User: How does a small protein grip a surface where arginines and lysines lie among polar groups and a few exposed hydrophobic side chains? The target is a recombinase zinc beta ribbon domain-containing protein from Bacteroidia.

Target sequence: MKKQLSITTKEMCRQNIIGVKVEDSTRSFNNTLGGTVTKPIRRTKYLKICWMCGSPYESHKSNTYACSQRCSNNLVYARKNGYLPPANMEQMTKEKNVKEVKQRFGYV

Starting minibinder, 88 residues: GEAEDQRLNDKIEDMAEIFDYLSPVEKANQRLYYARILDKMPLRMVRRFIELAEEQLRDPFYAKYPRAARALEEVAIAVYRRRLRNGQ

Predicted starting complex, target first:
Amino acid sequence: MKKQLSITTKEMCRQNIIGVKVEDSTRSFNNTLGGTVTKPIRRTKYLKICWMCGSPYESHKSNTYACSQRCSNNLVYARKNGYLPPANMEQMTKEKNVKEVKQRFGYV
Amino acid sequence: GEAEDQRLNDKIEDMAEIFDYLSPVEKANQRLYYARILDKMPLRMVRRFIELAEEQLRDPFYAKYPRAARALEEVAIAVYRRRLRNGQ
């Protein structure tokens, strides 16, 4: 049986999504004319499980795998040294746990 | 590497969030903004950006914002072709 030693960052960022919602928000951005433009937008928000610590977290970005910079740095170290990501993602994404976390964070 | 790919994908996702909310003038300004960013990158990174935009267009997970990804790919191709012509 093959070990899961070569899971890509892209796949890690997909597997740790346990909820998705769209909410009203605003986004500001810079433009070439100077200044900041602000727009009311519908933003996607993802409920995710950190691959390092197993804690749930929210992000507007789908391409995250850790809840914080500290956890992200620790995951980089682990991958460089051939360690598997520490969180038990299979267990953390089981239906019972997902239901409880989604209820806590207000996802359906 | 993966860190560079993540930075490039972050730029594509940033545009994807706002693109459909922009007026035609604001879209033109954002195209110019991204062209300036791409013009400062090594040419190999501009090529990688094009590849990542194309992957997003083909990947159902990311395909919810196709107009932004196409716009950024077009900008990146234009920058890439111009820099090749000019030997940059």
């Amino acid at each position: 049986m093959k070990k899961q030693l070569s899971i890509t960052t892209k796949e890690m960022c997909r597997q740790n999504i346990i909820g998705v919602k769209v909410e009203d928000s605003t986004r500001s951005f810079n433009n070439t004319l100077g200044g900041t433009v602000t727009k009311p937008i519908r933003r996607t928000k993802y409920l995710k499980i950190c691959w390092m610590c197993g804690s749930p977290y929210e992000s507007h970005k789908s391409n995250t795998y850790a809840c914080s910079q500290r956890c992200s740095n620790n995951l980089v170290y682990a991958r460089k040294n051939g360690y598997l990501p520490p969180a038990n993602m299979e267990q953390m994404t089981k239906e019972k746990n997902v239901k409880e976390v989604k209820q806590r964070f207000g996802y359906v | 590497g993966e860190a560079e790919d993540q930075r490039l994908n972050d730029k594509i996702e940033d545009m994807a969030e706002i693109f459909d909310y922009l007026s035609p003038v604001e879209k033109a300004n954002q195209r110019l903004y991204y062209a300036r960013i791409l013009d400062k990158m090594p040419l190999r990174m501009v090529r990688r950006f094009i590849e990542l935009a194309e992957e997003q267009l083909r990947d159902p997970f990311y395909a919810k914002y196709p107009r932004a990804a196409r716009a950024l790919e077009e900008v990146a191709i234009a920058v890439y072709r111009r820099r090749l012509r000019n030997g940059q």

Advisor: It has to repay the cost of displacing water from those charged and polar groups. Every structure and outcome here comes from computational prediction, with no laboratory measurement.

User: Take aspartate in place of Tyr21 and lysine in place of Phe61. Binder Tyr21 rests on target Ile41 and hydrogen-bonds to the Arg42 backbone, while Phe61 lies against target Arg14 and Ile17. Does this raise, lower or preserve binding?

Advisor: It lowers predicted binding sharply. The binder cannot be placed reliably, so there are no new contacts to interpret. Replacing two aromatic rings with charges plausibly removes important packing.

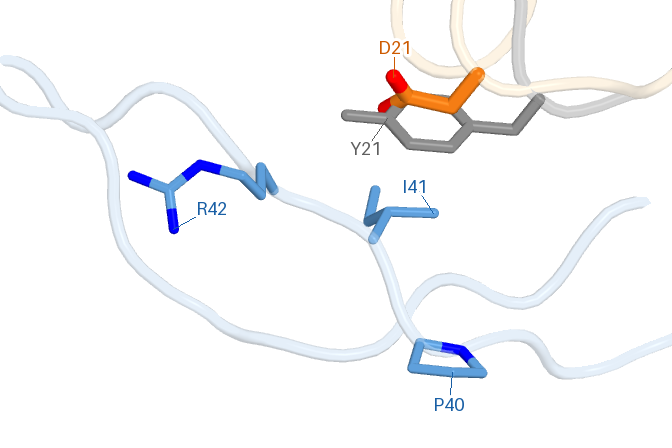
Aspartate in place of Tyr21 near target Ile41 and Arg42, with the old side chain gray, the new one orange and target residues blue. These views use one predicted model apiece and draw its polar contacts as dashes; the text goes by what most predictions agree on, which may be fewer bonds.

User: Binder Glu2 hydrogen-bonds to target Thr9 and pairs with Arg79, and Glu26 pairs with target Lys39. Is glutamine in place of Glu2, with methionine in place of Glu26, likely to harm binding?

Advisor: Yes, it is predicted to be harmful. No dependable binding arrangement emerges. Neutralizing the acids probably costs their salt bridges, though either substitution could be responsible.

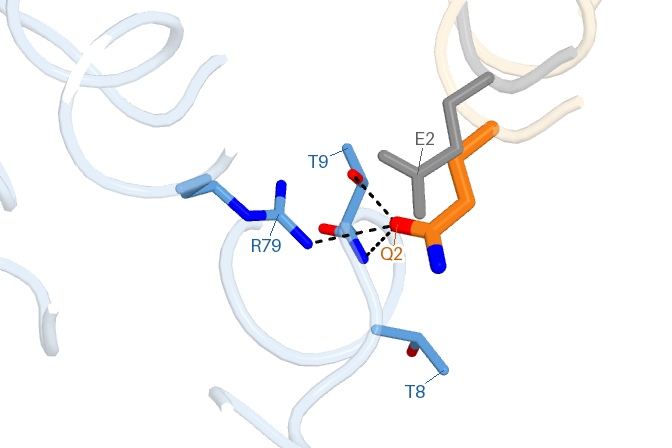
Glutamine in place of Glu2, near target Thr9 and Arg79.

User: Asn29, in the binder's second helix, leans on target Leu33. What affinity change is expected with aspartate in place of Asn29?

Advisor: A predicted increase, making this the working design. Asp29 fits against target Asn31 and Thr32, hydrogen-bonding to both the backbone and side chain of Thr32. A carboxylate probably accepts these bonds better than the amide can.

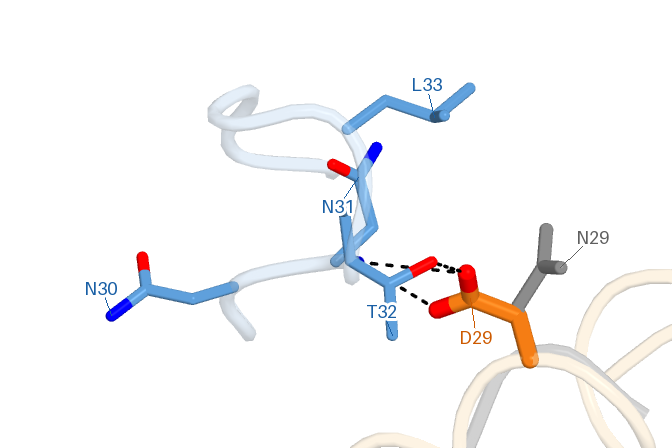
Aspartate in place of Asn29, beside target Asn31, Thr32 and Leu33.

User: Binder Glu17 forms salt bridges with target Arg27 and Arg43, and Tyr33 covers target Asn30 and Thr32. Predict the consequence of arginine in place of each.

Advisor: Engagement is expected to weaken. Arg17 brings positive charge close to both target arginines, Arg33 only grazes its neighbors, and other contacts shift. Repulsion is a likely contributor.

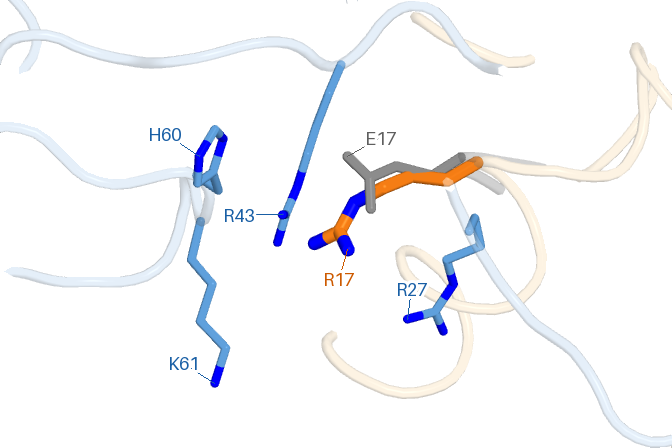
Arginine in place of Glu17, near target Arg27 and Arg43.

User: Consider lysine in place of Glu2, the partner of target Thr9 and Arg79, and methionine in place of Asp29, which bonds to target Thr32. Would this be preferred over the working design?

Advisor: No, the working design is predicted to bind better. Lys2 finds no lasting partner, and Met29 rests on target Leu33 without the hydrogen bonds. Either loss could explain the decline.

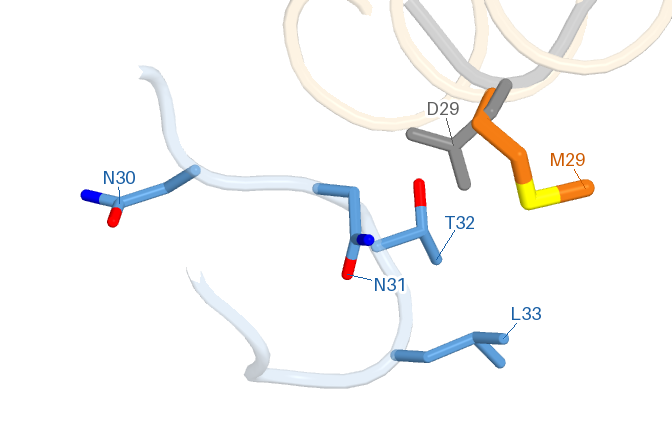
Methionine in place of Asp29, beside target Thr32 and Leu33.

User: Pro60, in a binder loop, makes no consistent target contact. Does glycine in place of Pro60 raise, lower or preserve binding?

Advisor: It preserves predicted binding. Glycine also stays clear of the target, and proline's rigidity seems dispensable. As with any tie, the working design stays unchanged.

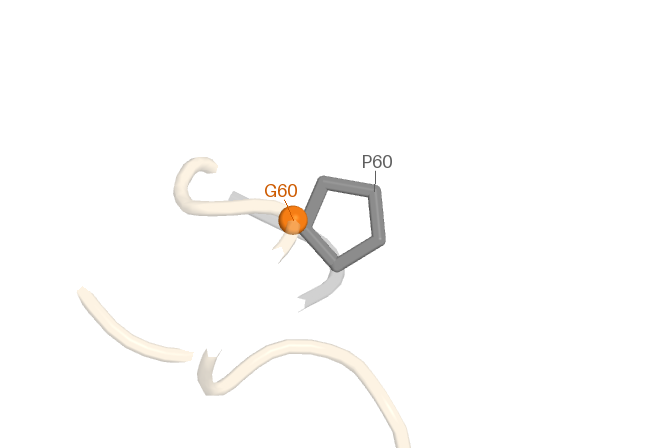
Glycine in place of Pro60, with no target residue close enough to draw.

User: Leu32, in the binder's second helix, touches target Thr32. Is glutamine in place of Leu32 likely to be harmful?

Advisor: No, it is predicted to be neutral. Glutamine keeps the contact, and binder Arg36 gains a hydrogen bond to the target's Thr32 backbone. This position apparently need not be hydrophobic.

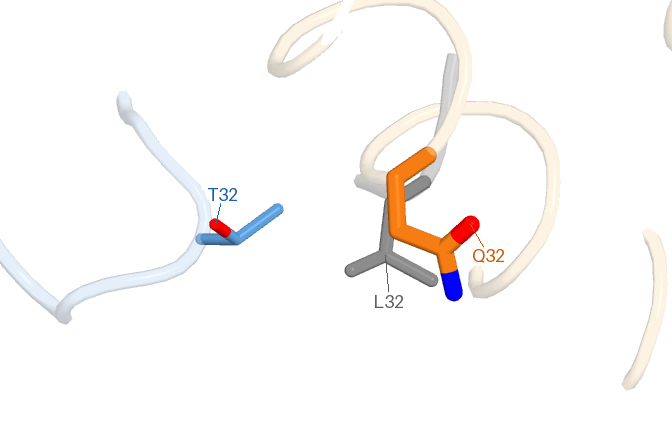
Glutamine in place of Leu32, beside target Thr32.

User: Binder Gln30 sits on target Phe29 and bonds to the Asn30 backbone, while Lys64 bonds to target Tyr46. What affinity change is expected with glutamate in place of Gln30 and methionine in place of Lys64?

Advisor: A large predicted decrease. Both new residues hardly reach the target, and binder Gln6 and Tyr33 lose contacts too. Neither new side chain can donate a hydrogen bond, which may be the reason.

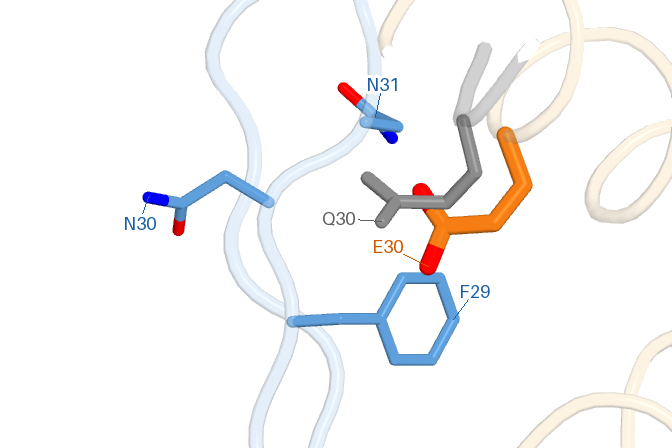
Glutamate in place of Gln30, near target Phe29 and Asn30.

User: Would aspartate in place of Glu2 and phenylalanine in place of Tyr21 be preferred over the working design? The glutamate holds target Thr9 and Arg79, and the tyrosine holds Ile41 and the Arg42 backbone.

Advisor: No, neither design is predicted to bind better. Asp2 keeps both interactions, and Phe21 lies against target Ile41 and Arg42 without the hydrogen bond. The charge and ring seem to matter more than the acid's length or the hydroxyl.

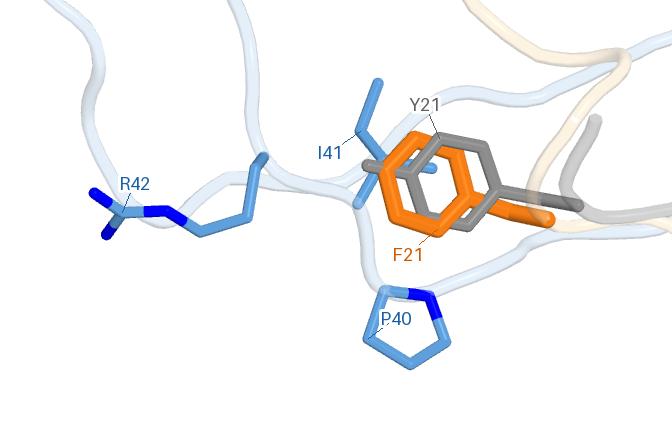
Phenylalanine in place of Tyr21, near target Ile41 and Arg42.

User: Binder loop residue Leu22 rests against target Phe29. Does methionine in place of Leu22 raise, lower or preserve binding?

Advisor: Modelled binding is preserved. Methionine meets the same ring, and binder Ile18 and Glu26 gain packing without evident benefit. Either hydrophobic side chain seems adequate.

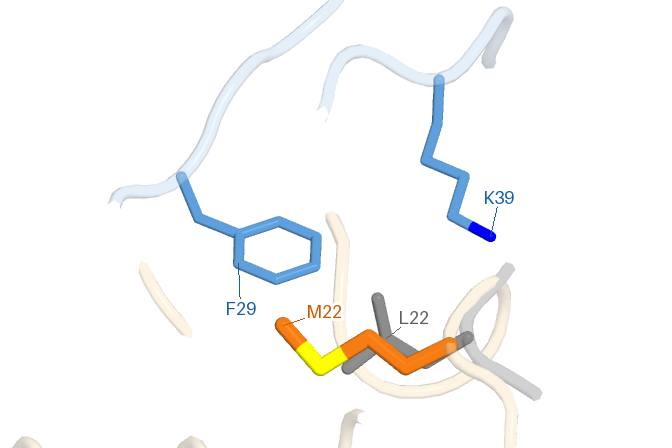
Methionine in place of Leu22, near target Phe29 and Lys39.

User: Met15 and Glu54, in the binder's first and third helices, have no stable target partners. Are glutamine in place of Met15 and arginine in place of Glu54 likely to be harmful?

Advisor: No, the predicted effect is neutral. Neither new residue engages the target, which probably explains the tolerance.

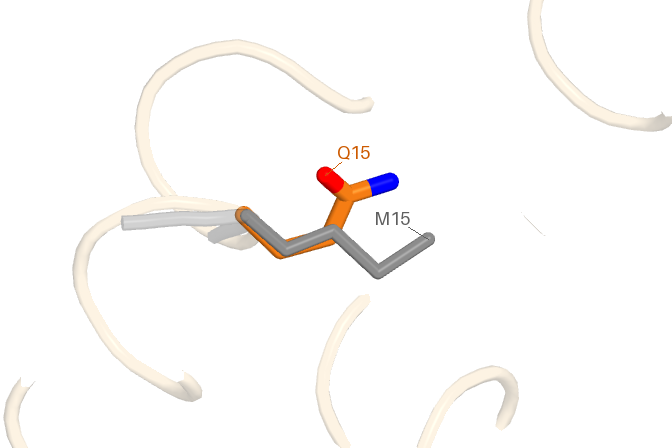
Glutamine in place of Met15, with no target residue close enough to draw.

User: Binder Phe61 contacts target Arg14 and Ile17, and Lys64 bonds to target Tyr46. What affinity change is expected with tyrosine in place of Phe61 and arginine in place of Lys64?

Advisor: None to speak of is predicted. Tyr61 retains Arg14 but not Ile17, and Arg64 keeps the hydrogen bond, although binder Asp59 loses its salt bridge to target Arg14. These similar side chains apparently preserve enough.

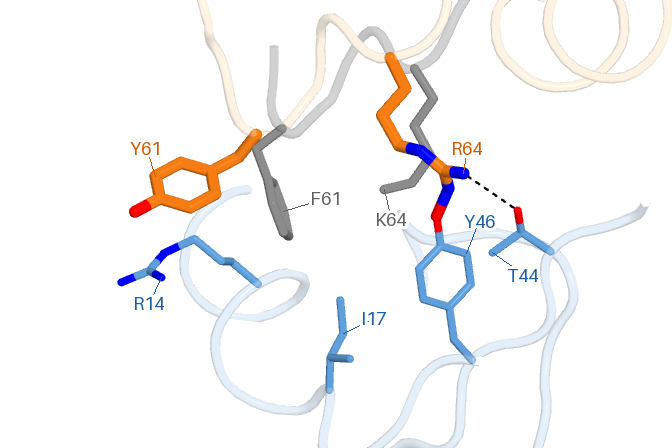
Tyrosine in place of Phe61 and arginine in place of Lys64, near target Arg14, Ile17 and Tyr46.

User: Binder Tyr33 covers target Asn30 and Thr32, and Asp59 pairs with target Arg14. Predict the consequence of serine in place of Tyr33 and glutamate in place of Asp59.

Advisor: Probably no change in modelled engagement. Ser33 merely brushes target Thr32, as Glu59 does target Lys10, suggesting that neither original interaction is essential.

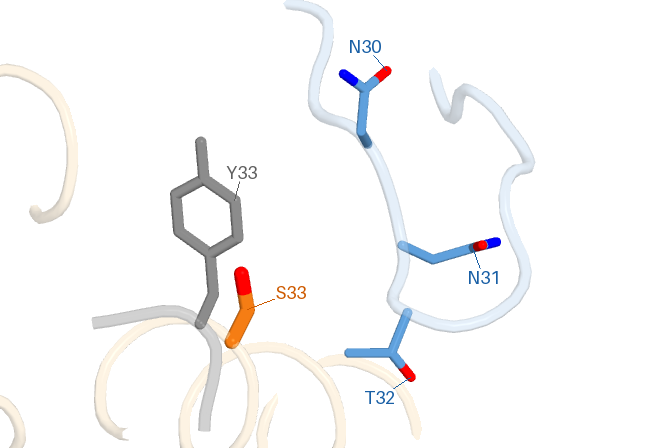
Serine in place of Tyr33, near target Asn30, Asn31 and Thr32.

User: Take threonine in place of Asp29, which contacts target Asn31 and Thr32, and glutamine in place of Phe61, which contacts target Arg14 and Ile17. Would this design be preferred?

Advisor: No, the working design is expected to bind better. Both new residues make only glancing contact, and binder Leu32 and Tyr33 lose their packing. The missing carboxylate, the missing ring or both could be the cause.

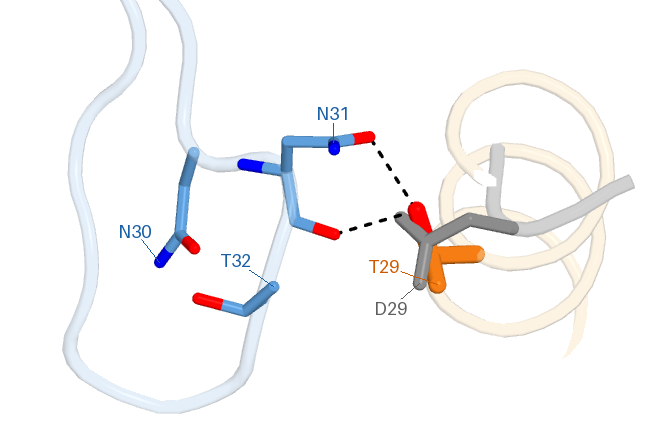
Threonine in place of Asp29, near target Asn31 and Thr32.

User: Phe19 and Pro66, in the binder's first and fourth helices, make no lasting target contact. Do tryptophan in place of Phe19 and alanine in place of Pro66 raise, lower or preserve binding?

Advisor: They raise predicted binding, and both join the working design. Neither engages the target. Binder Tyr33 gains contact with target Asn31, while Lys64 loses its bond to target Tyr46. These contacts do not explain the gain.

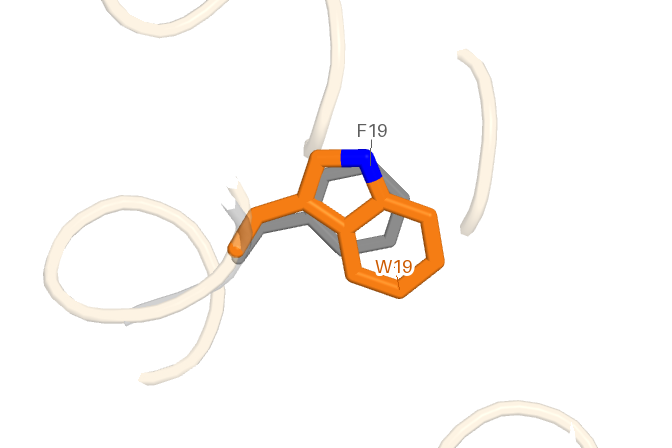
Tryptophan in place of Phe19, with no target residue close enough to draw.

User: Binder Glu26 pairs with target Lys39, and Asp29 bonds to target Thr32. Are leucine in place of Glu26 and glutamine in place of Asp29 likely to be harmful?

Advisor: Yes, predicted binding falls. Leu26 settles on target Val37, Gln29 bonds to target Asn31, and binder Tyr33 loses contact with Thr32. The new interactions apparently cannot replace those of the acids.

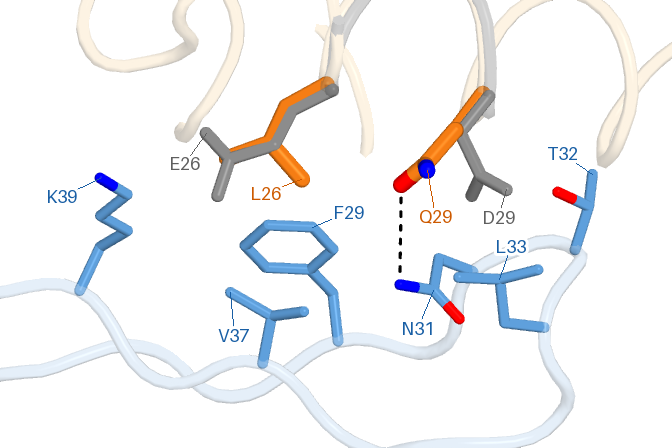
Glutamine in place of Asp29 and leucine in place of Glu26, near target Asn31, Thr32, Val37 and Lys39.

User: Binder Met15 and third-helix Gln56 lack consistent target contacts. What affinity change is expected with phenylalanine in place of Met15 and tryptophan in place of Gln56?

Advisor: A predicted increase, and both are kept. Neither ring engages the target, but binder Asp10 gains a salt bridge to target Lys61, Glu13 packs against target Ser62, and Phe61 reaches target Tyr46. The pair may act indirectly by adjusting how the helices sit.

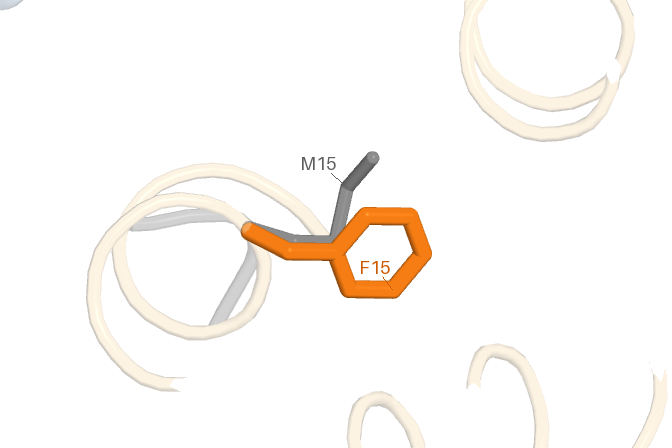
Phenylalanine in place of Met15, with no target residue close enough to draw.

User: Which design is best overall?

Advisor: The one carrying Phe15, Trp19, Asp29, Trp56 and Ala66: GEAEDQRLNDKIEDFAEIWDYLSPVEKADQRLYYARILDKMPLRMVRRFIELAEEWLRDPFYAKYARAARALEEVAIAVYRRRLRNGQ

It is predicted to bind far better than the start, with a confidently modelled interface.

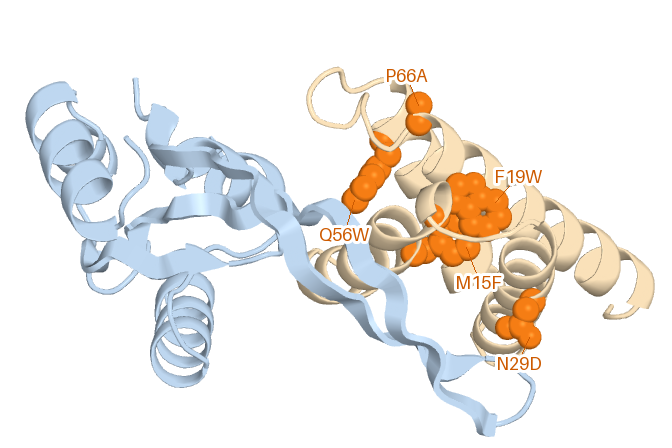
The final complex, with the target pale blue, the binder pale orange and side chains that differ from the start as orange spheres.

User: What does this target want from a binder?

Advisor: The predictions favor acids facing its positive charges: binder position 2 at target Arg79, 17 at Arg27 and Arg43, and 26 at Lys39. They also favor aspartate at 29 for bonding to target Thr32, the only gain traced to a single substitution.

For packing, they favor aromatic rings at binder positions 21 and 61, against target Ile41 and Arg14 respectively, with leucine or methionine at 22 and glutamine at 30 around target Phe29. Binder positions 32, 33, 59 and 60 tolerate some change. Larger aromatics away from the interface accompany gains, though no single one can be credited.

The predictions argue against neutralizing or reversing the key acids, replacing the rings at 21 and 61 with charged or amide side chains, and putting an acid at 30. Each warning rests on paired substitutions, so the individual costs remain uncertain.